How does a small protein hold on to a surface that bristles with acids but also shows greasy patches between them? That was the problem here. Carboxylates call for positive charge, the nonpolar spots call for side chains that shed water easily, and the two kinds of ground lie side by side. Every residue has to suit its own few neighbors.

The target was toluene-4-monooxygenase system protein B, part of a bacterial enzyme system that oxidizes toluene. The binder was a nanobody, a single antibody domain that makes contact mostly through three loops, CDR1 to CDR3. Residues are numbered sequentially along each chain as shown.

Target sequence: MSAFPILSRFQFDCHVKVVEAEPAQDMDALAAACAYHSIGLHVADQPGKILRIRPTTDGDDAEPWPRNMTVGEAGLKHYECIDIYFTDPGAA
Starting nanobody: QVQLVESGGGLVQSGDSLRLSCTASGRRIGNLVMGWYRQAPGKRRELVADIQYGKPPNYADSVKGRFTISRDNTKDTVYLQMNSLKPEDTAVYYCNALRTLTGTEYWGKGTQVTVSS

Predicted starting complex, target first:
Amino acid sequence: MSAFPILSRFQFDCHVKVVEAEPAQDMDALAAACAYHSIGLHVADQPGKILRIRPTTDGDDAEPWPRNMTVGEAGLKHYECIDIYFTDPGAA
Amino acid sequence: QVQLVESGGGLVQSGDSLRLSCTASGRRIGNLVMGWYRQAPGKRRELVADIQYGKPPNYADSVKGRFTISRDNTKDTVYLQMNSLKPEDTAVYYCNALRTLTGTEYWGKGTQVTVSS
């Protein structure tokens, strides 16, 4: 399975970014890839927080995908919009 | 809003197999607990199987070794493979989705499975 584009809606970034996703990446790796295009450019880093990913279509109260779930296991689709957001470590 | 649509029910003979499908719309399912329940006439709805990422699937004792739950998150679909069907498996089978953070549940309308002897 090959790399494909997704749409990153990173918390506090006013731009939606196209980011390359790979099926073998887990959610933490995908979050880091998304952060590369947002933190330090349009978004300040928040030390002590972690990043989580939830489907944009499910709304701001949606459960995040598990951190160790891969892009392939989650079933992410080409050009799917995802939310990446800061949260406290150990938050569900 | 979230909708769950079951399919694959029908009338079969004892010993036959059926595969139920449940497709979700309005929400992605990869981060939910997905399950199958059944209700026979005059009985309470009972858990048949559920599946959650990172845990082994859970089964009712009455179906262990005969039924298999699986999911395809790309299709937002959960399946129940039912082998070696018995007349006591006759019921309406319901798809269920549970949000782990809120405890909110979504239910399908159900699909009838009838197993004749």

Everything that follows, structures and outcomes alike, was computed by modelling the complex and judging its interface; nothing was measured.

At the start, CDR1 supplied Arg27, which paired with target Asp58, and Arg28, which formed a salt bridge with Glu80. Asn31 sat by Glu63 and Trp65. In CDR2, Tyr53 lay over Pro66, Asn68, Met69 and Glu73. In CDR3, Arg99 bridged Asp61 and Glu63, while Leu101 rested on Glu63 and Ala92. Each variant was built on the working design, meaning the best so far.

The first variant was G30D/Y53F. Gly30, in CDR1, only grazed target Trp65 and Met69; Tyr53 packed against its four neighbors and hydrogen-bonded to Glu73 and to the backbone of Asn68. The pair was predicted to impair binding severely, and the working design stayed put. The model could not place the nanobody reliably, so there were no new contacts to read. An added acid near Glu73 may have been repelled, but the pair doesn't separate the two mutations.

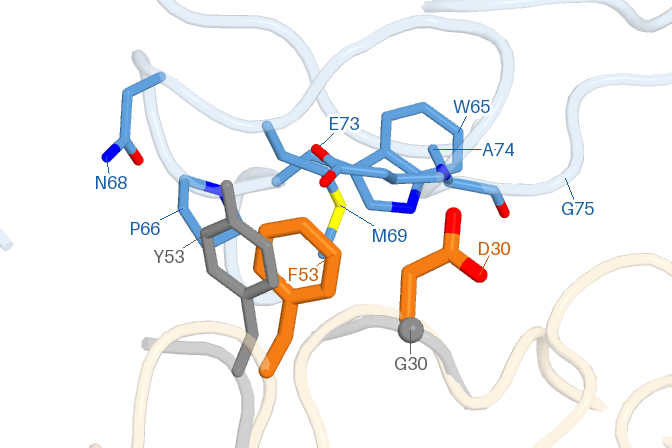
G30D and Y53F laid onto the earlier design's pose, with the old side chains gray, the new ones orange and target residues, including Trp65, Met69 and Glu73, blue. Each close-up shows one of several predicted models, with close polar atoms joined by dashes; the text counts only contacts that most of the models share.

Next came R27K/Y53P, changing the partner of Asp58 along with the same CDR2 tyrosine. Predicted affinity was lower, and the variant was dropped. Lys27 kept the salt bridge to Asp58, but Pro53 touched only Pro66, and Leu101 let go of Ala92. The small, rigid proline probably covered too little of the surface, though lysine's share in the loss is unknown.

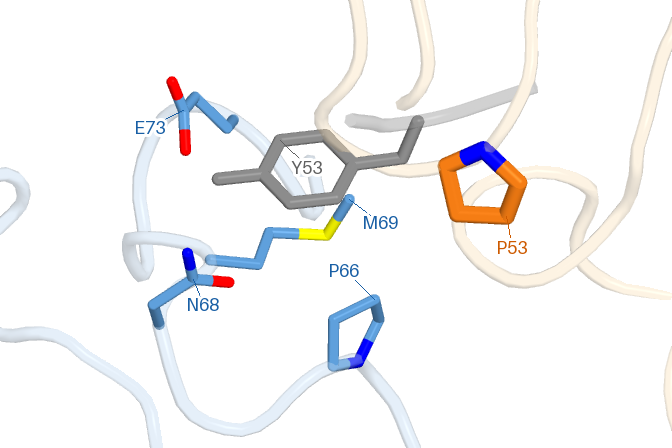
Y53P beside target residues Pro66, Asn68, Met69 and Glu73.

G30A then tested position 30 alone, adding a single methyl group where glycine had made only slight contact with Trp65 and Met69. This variant was expected to be a stronger binder, and it became the working design. Ala30 packed against Met69 and Ala74, and Asn31 gained a hydrogen bond to the backbone of Pro64. A few contacts elsewhere were lost, including one between Tyr53 and Asn68. A small nonpolar group probably suited this nonpolar spot.

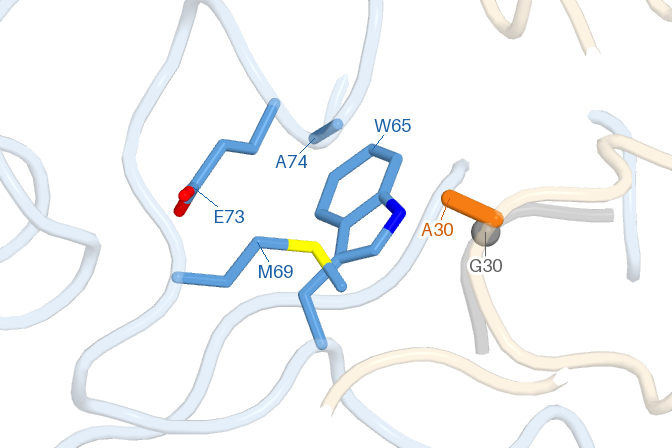
G30A beside target residues Trp65, Met69, Glu73 and Ala74.

The following variant, N31P/L101R, changed two loops. The side chain of Asn31 hydrogen-bonded to the backbone of Glu63 and Pro64 and packed on Trp65; Leu101 leaned on Glu63. The combination was predicted to be very harmful, and was not kept. Arg101 did pick up hydrogen bonds to the backbone of Asp61 and Ala62, and Pro31 still touched Glu63, Pro64 and Trp65. Proline's side chain, however, cannot hydrogen-bond, and that loss may have mattered. The pair leaves the blame unassigned.

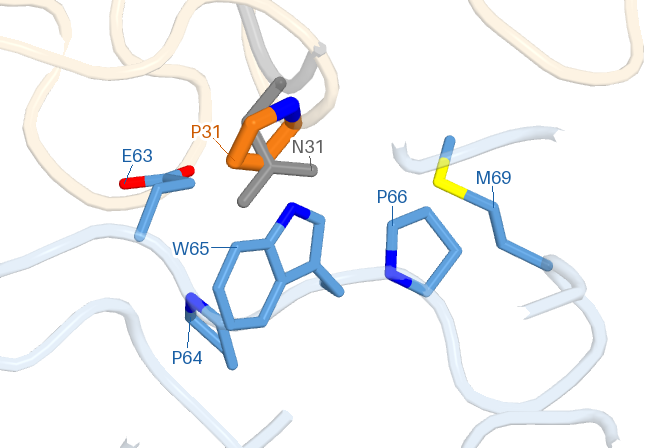
N31P beside target residues Glu63, Pro64, Trp65, Pro66 and Met69.

R27W/R99H replaced two arginines at once: Arg27, paired with Asp58, and Arg99, which bridged Asp61 and Glu63. Predicted affinity was far lower, so both arginines stayed. Trp27 still packed on Asp58 and His99 on Glu63, but all of these salt bridges were gone. Giving up positive charge in front of three acids is the likely reason, with the two contributions still tangled.

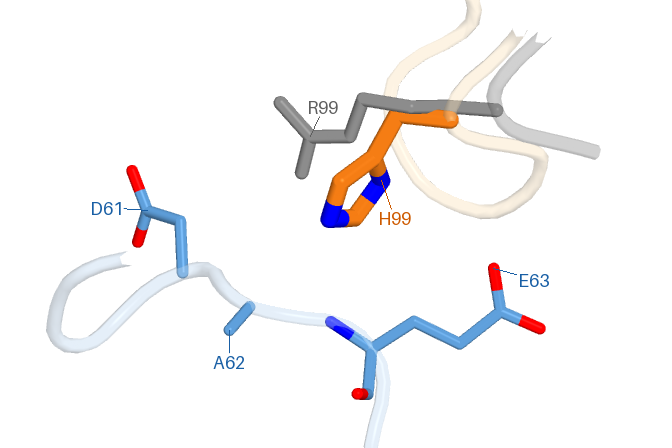
R99H beside target residues Asp61, Ala62 and Glu63.

G26M turned to a CDR1 glycine that only brushed Thr57 and Asp58. It was expected to be a much weaker binder, and Gly26 was retained. Met26 made the same slight contacts, yet neighboring Arg27 lost its salt bridge to Asp58. The bulkier side chain may have disturbed the loop that presents that arginine.

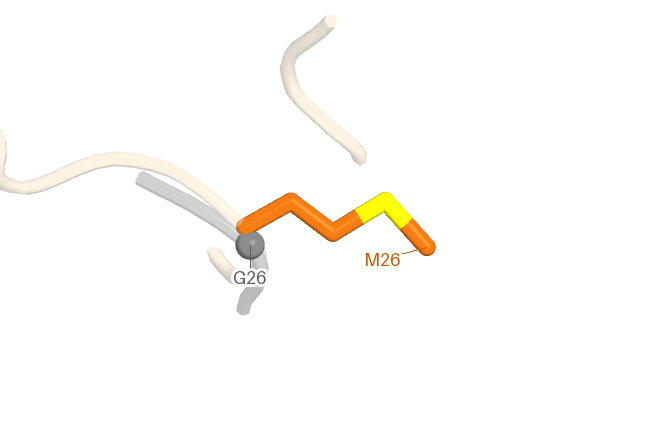
G26M, with no target residue close enough to be drawn.

L98E was an odd case, because Leu98, in CDR3, had no steady contact with the target. The mutation was predicted to improve binding and was carried forward. Glu98 had no steady contact either, so the interface doesn't explain the gain.

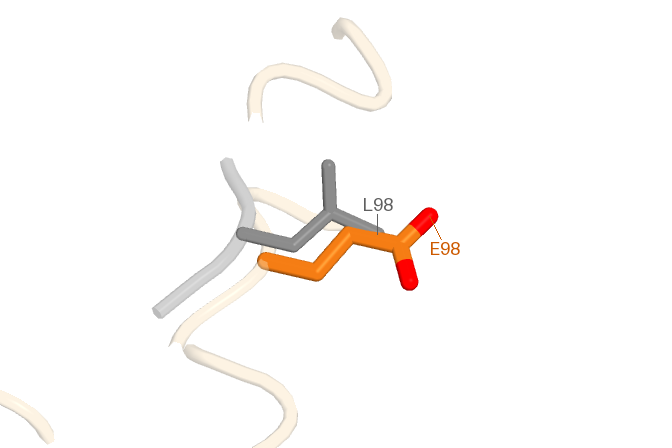
L98E, with no target residue close enough to be drawn.

Y53T went back to CDR2, where Tyr53 now packed on Pro66, Met69 and Glu73 and hydrogen-bonded to Glu73. The mutation was predicted to be harmless, about level with the working design, which stayed as it was. Thr53 kept its packing on Met69 and Glu73 but lost Pro66 and the hydrogen bond. Tyrosine's extra contacts seem to have been worth little here.

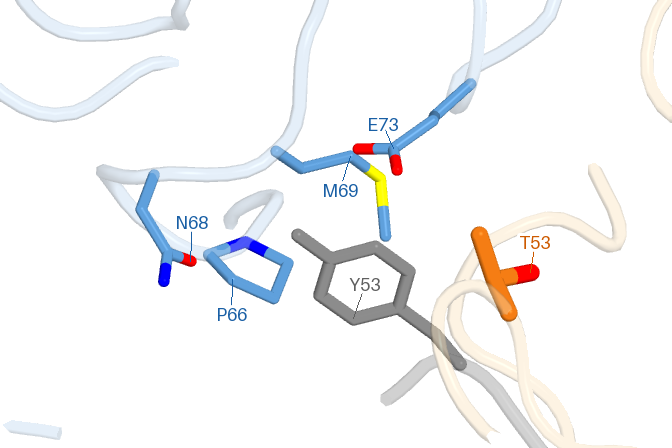
Y53T beside target residues Pro66, Asn68, Met69 and Glu73.

G26Y/N31W put two large aromatic residues into CDR1, one in place of the grazing glycine and one in place of the asparagine bonded to the backbone of Glu63 and Pro64. Binding was predicted to suffer badly, and neither mutation was adopted. The model gave no trustworthy placement, so there were no contacts to interpret. Bulk is a plausible culprit, but the pair can't say at which position.

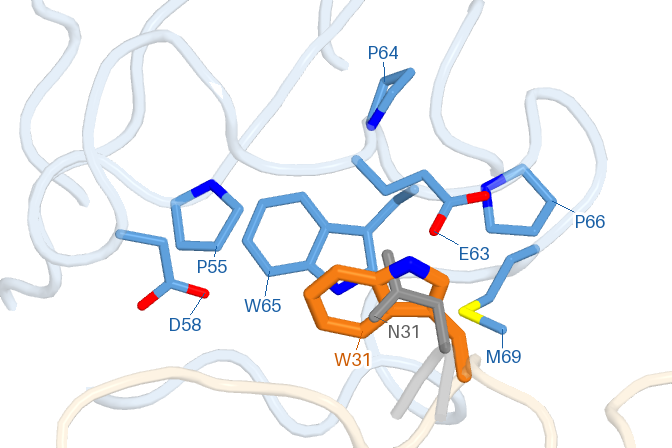
N31W beside target residues including Glu63, Pro64, Trp65 and Pro66.

Y53F/L101I made two conservative changes. Tyr53 touched Pro66, Met69 and Glu73, with its hydrogen bond to Glu73; Leu101 packed on Glu63. The variant was expected to be a stronger binder and became the new working design. Phe53 packed on Pro66, Asn68 and Met69, while Ile101 touched both Glu63 and Ala92. Losing a polar hydroxyl beside Pro66 and Met69 may have helped, but the gain belongs to the pair.

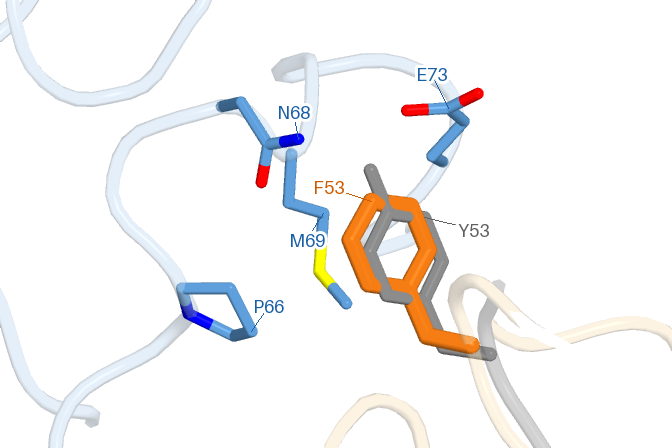
Y53F beside target residues Pro66, Asn68, Met69 and Glu73.

G26T/R28K combined the grazing glycine with Arg28, a busy residue: it packed on Pro55, bridged Glu80 and hydrogen-bonded to the backbone of Gly75, despite having Lys77 nearby. Predicted affinity was much lower, and the working design was unchanged. Lys28 held on to all of those contacts and added packing on Trp65, so the listed contacts don't account for the drop. Given the earlier G26M result, Thr26 is a suspect, but not a proven one.

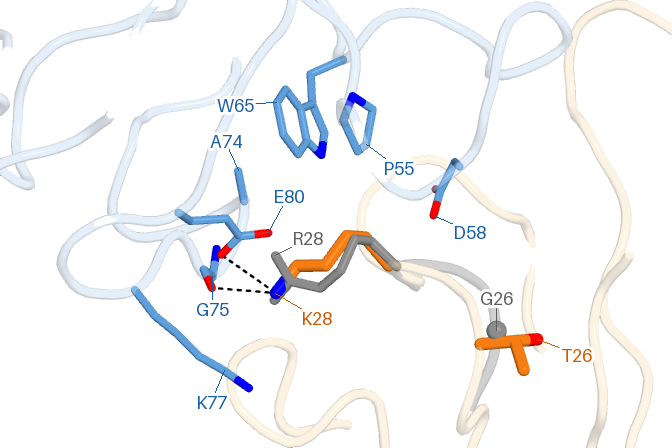
R28K and G26T beside target residues including Pro55, Asp58, Gly75, Lys77 and Glu80.

F53M kept position 53 nonpolar but swapped the ring, which lay on Pro66, Asn68 and Met69, for a flexible chain. It was predicted to be very harmful, so Phe53 stayed. Met53 touched Met69 and Glu73 but lost Pro66 and Asn68, and CDR3 contacts with Asp61, Glu63 and Ala92 fell away too. A floppy chain may cover this patch less well than a flat ring.

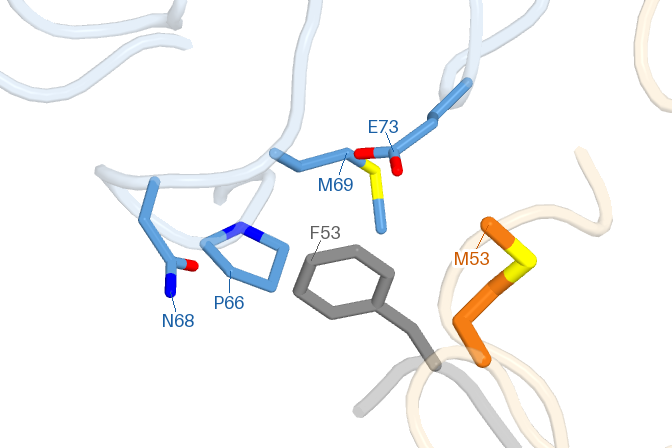
F53M beside target residues Pro66, Asn68, Met69 and Glu73.

R27Y tested position 27 by itself, where the arginine now bridged both Asp58 and Asp61. The variant was expected to be a far weaker binder and was set aside. Tyr27 packed on Asp58 and hydrogen-bonded to the backbone of Glu63, but a neutral side chain could not replace the charge pairing, which probably explains much of the loss.

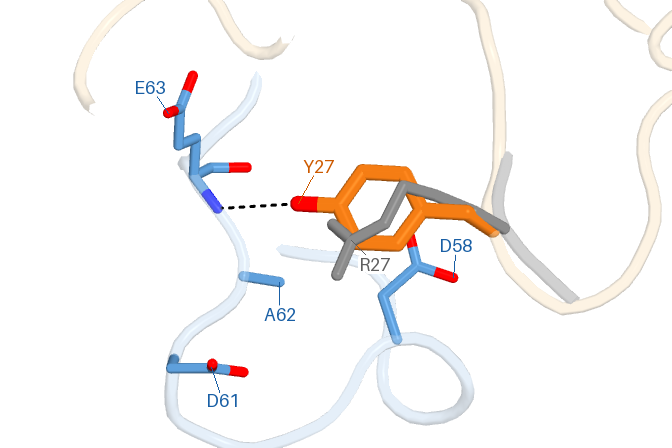
R27Y beside target residues Asp58, Asp61, Ala62 and Glu63.

R99Q did the same for CDR3, where Arg99 bridged Asp61 and Glu63 and hydrogen-bonded to the backbone of Asp61. Predicted affinity was lower, and Arg99 remained. Gln99 kept only its packing on Glu63, and Arg27 lost both of its salt bridges as well. Again, the missing positive charge is the likeliest reason.

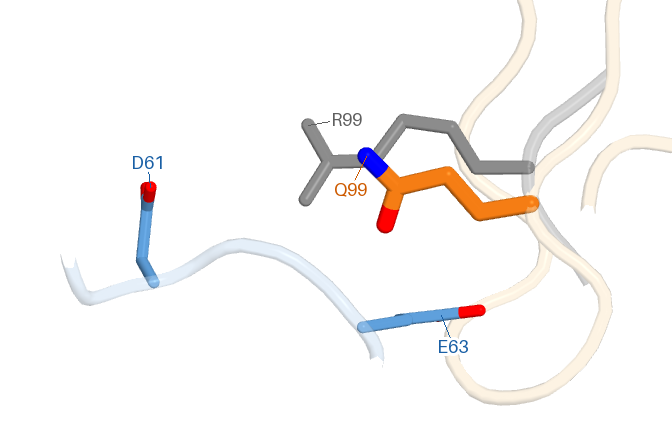
R99Q beside target residues Asp61 and Glu63.

R28D reversed the charge on the residue that bridged Glu80 and packed on Pro55. This was predicted to impair binding severely, and it went no further. No dependable placement emerged. An aspartate facing Asp58 and Glu80 would probably be repelled.

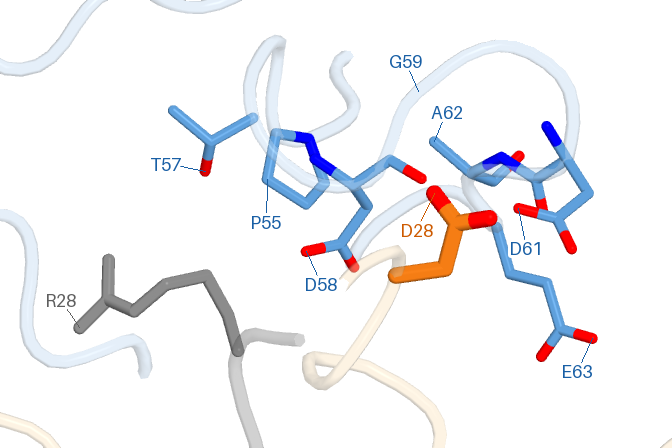
R28D laid onto the earlier design's pose, beside target residues including Pro55, Asp58, Asp61 and Glu63.

I101R placed an arginine where isoleucine packed on Glu63 and Ala92. The mutation was predicted to be harmful, and Ile101 was kept. Arg101 hydrogen-bonded to the backbone of Asp61 and still packed on Glu63, but contact with Ala92 disappeared and Arg27 lost its bridge to Asp61. Another positive charge may have crowded the arginines already there.

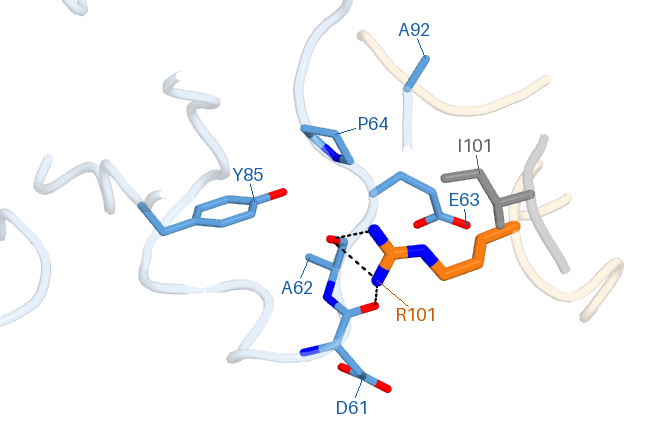
I101R beside target residues including Asp61, Glu63, Pro64 and Ala92.

The best design was therefore the one carrying G30A, L98E, Y53F and L101I, and its predicted affinity was far higher than that of the starting nanobody.

Final nanobody: QVQLVESGGGLVQSGDSLRLSCTASGRRIANLVMGWYRQAPGKRRELVADIQFGKPPNYADSVKGRFTISRDNTKDTVYLQMNSLKPEDTAVYYCNAERTITGTEYWGKGTQVTVSS

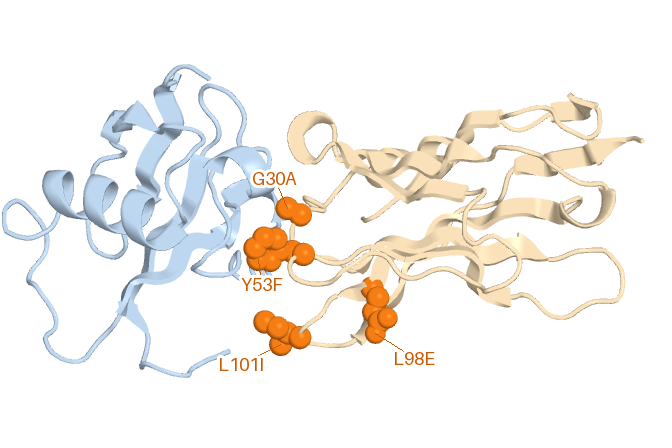
The whole final complex, with the target pale blue, the nanobody pale orange and the side chains that differ from the start as orange spheres.

So what does this target want from a binder? The predictions favor arginine at positions 27 and 99, facing Asp58, Asp61 and Glu63; neutral replacements lost ground at both. They favor a positive charge at 28, near Glu80, and warn against an acid there; whether lysine would serve remains open. Position 30 wants something small and nonpolar against Met69 and Ala74. At 53, phenylalanine over Pro66 and Met69 looks best, although its gain arrived together with L101I, and methionine is best avoided. At 101, a compact nonpolar residue beside Ala92 is favored over arginine. Asparagine at 31 is worth keeping, though it was only ever changed alongside another residue. Glycine at 26 also looks worth keeping: methionine alone did great harm there. Glutamate at 98 helped for reasons the contacts don't show, so it is a result to note rather than a rule to copy.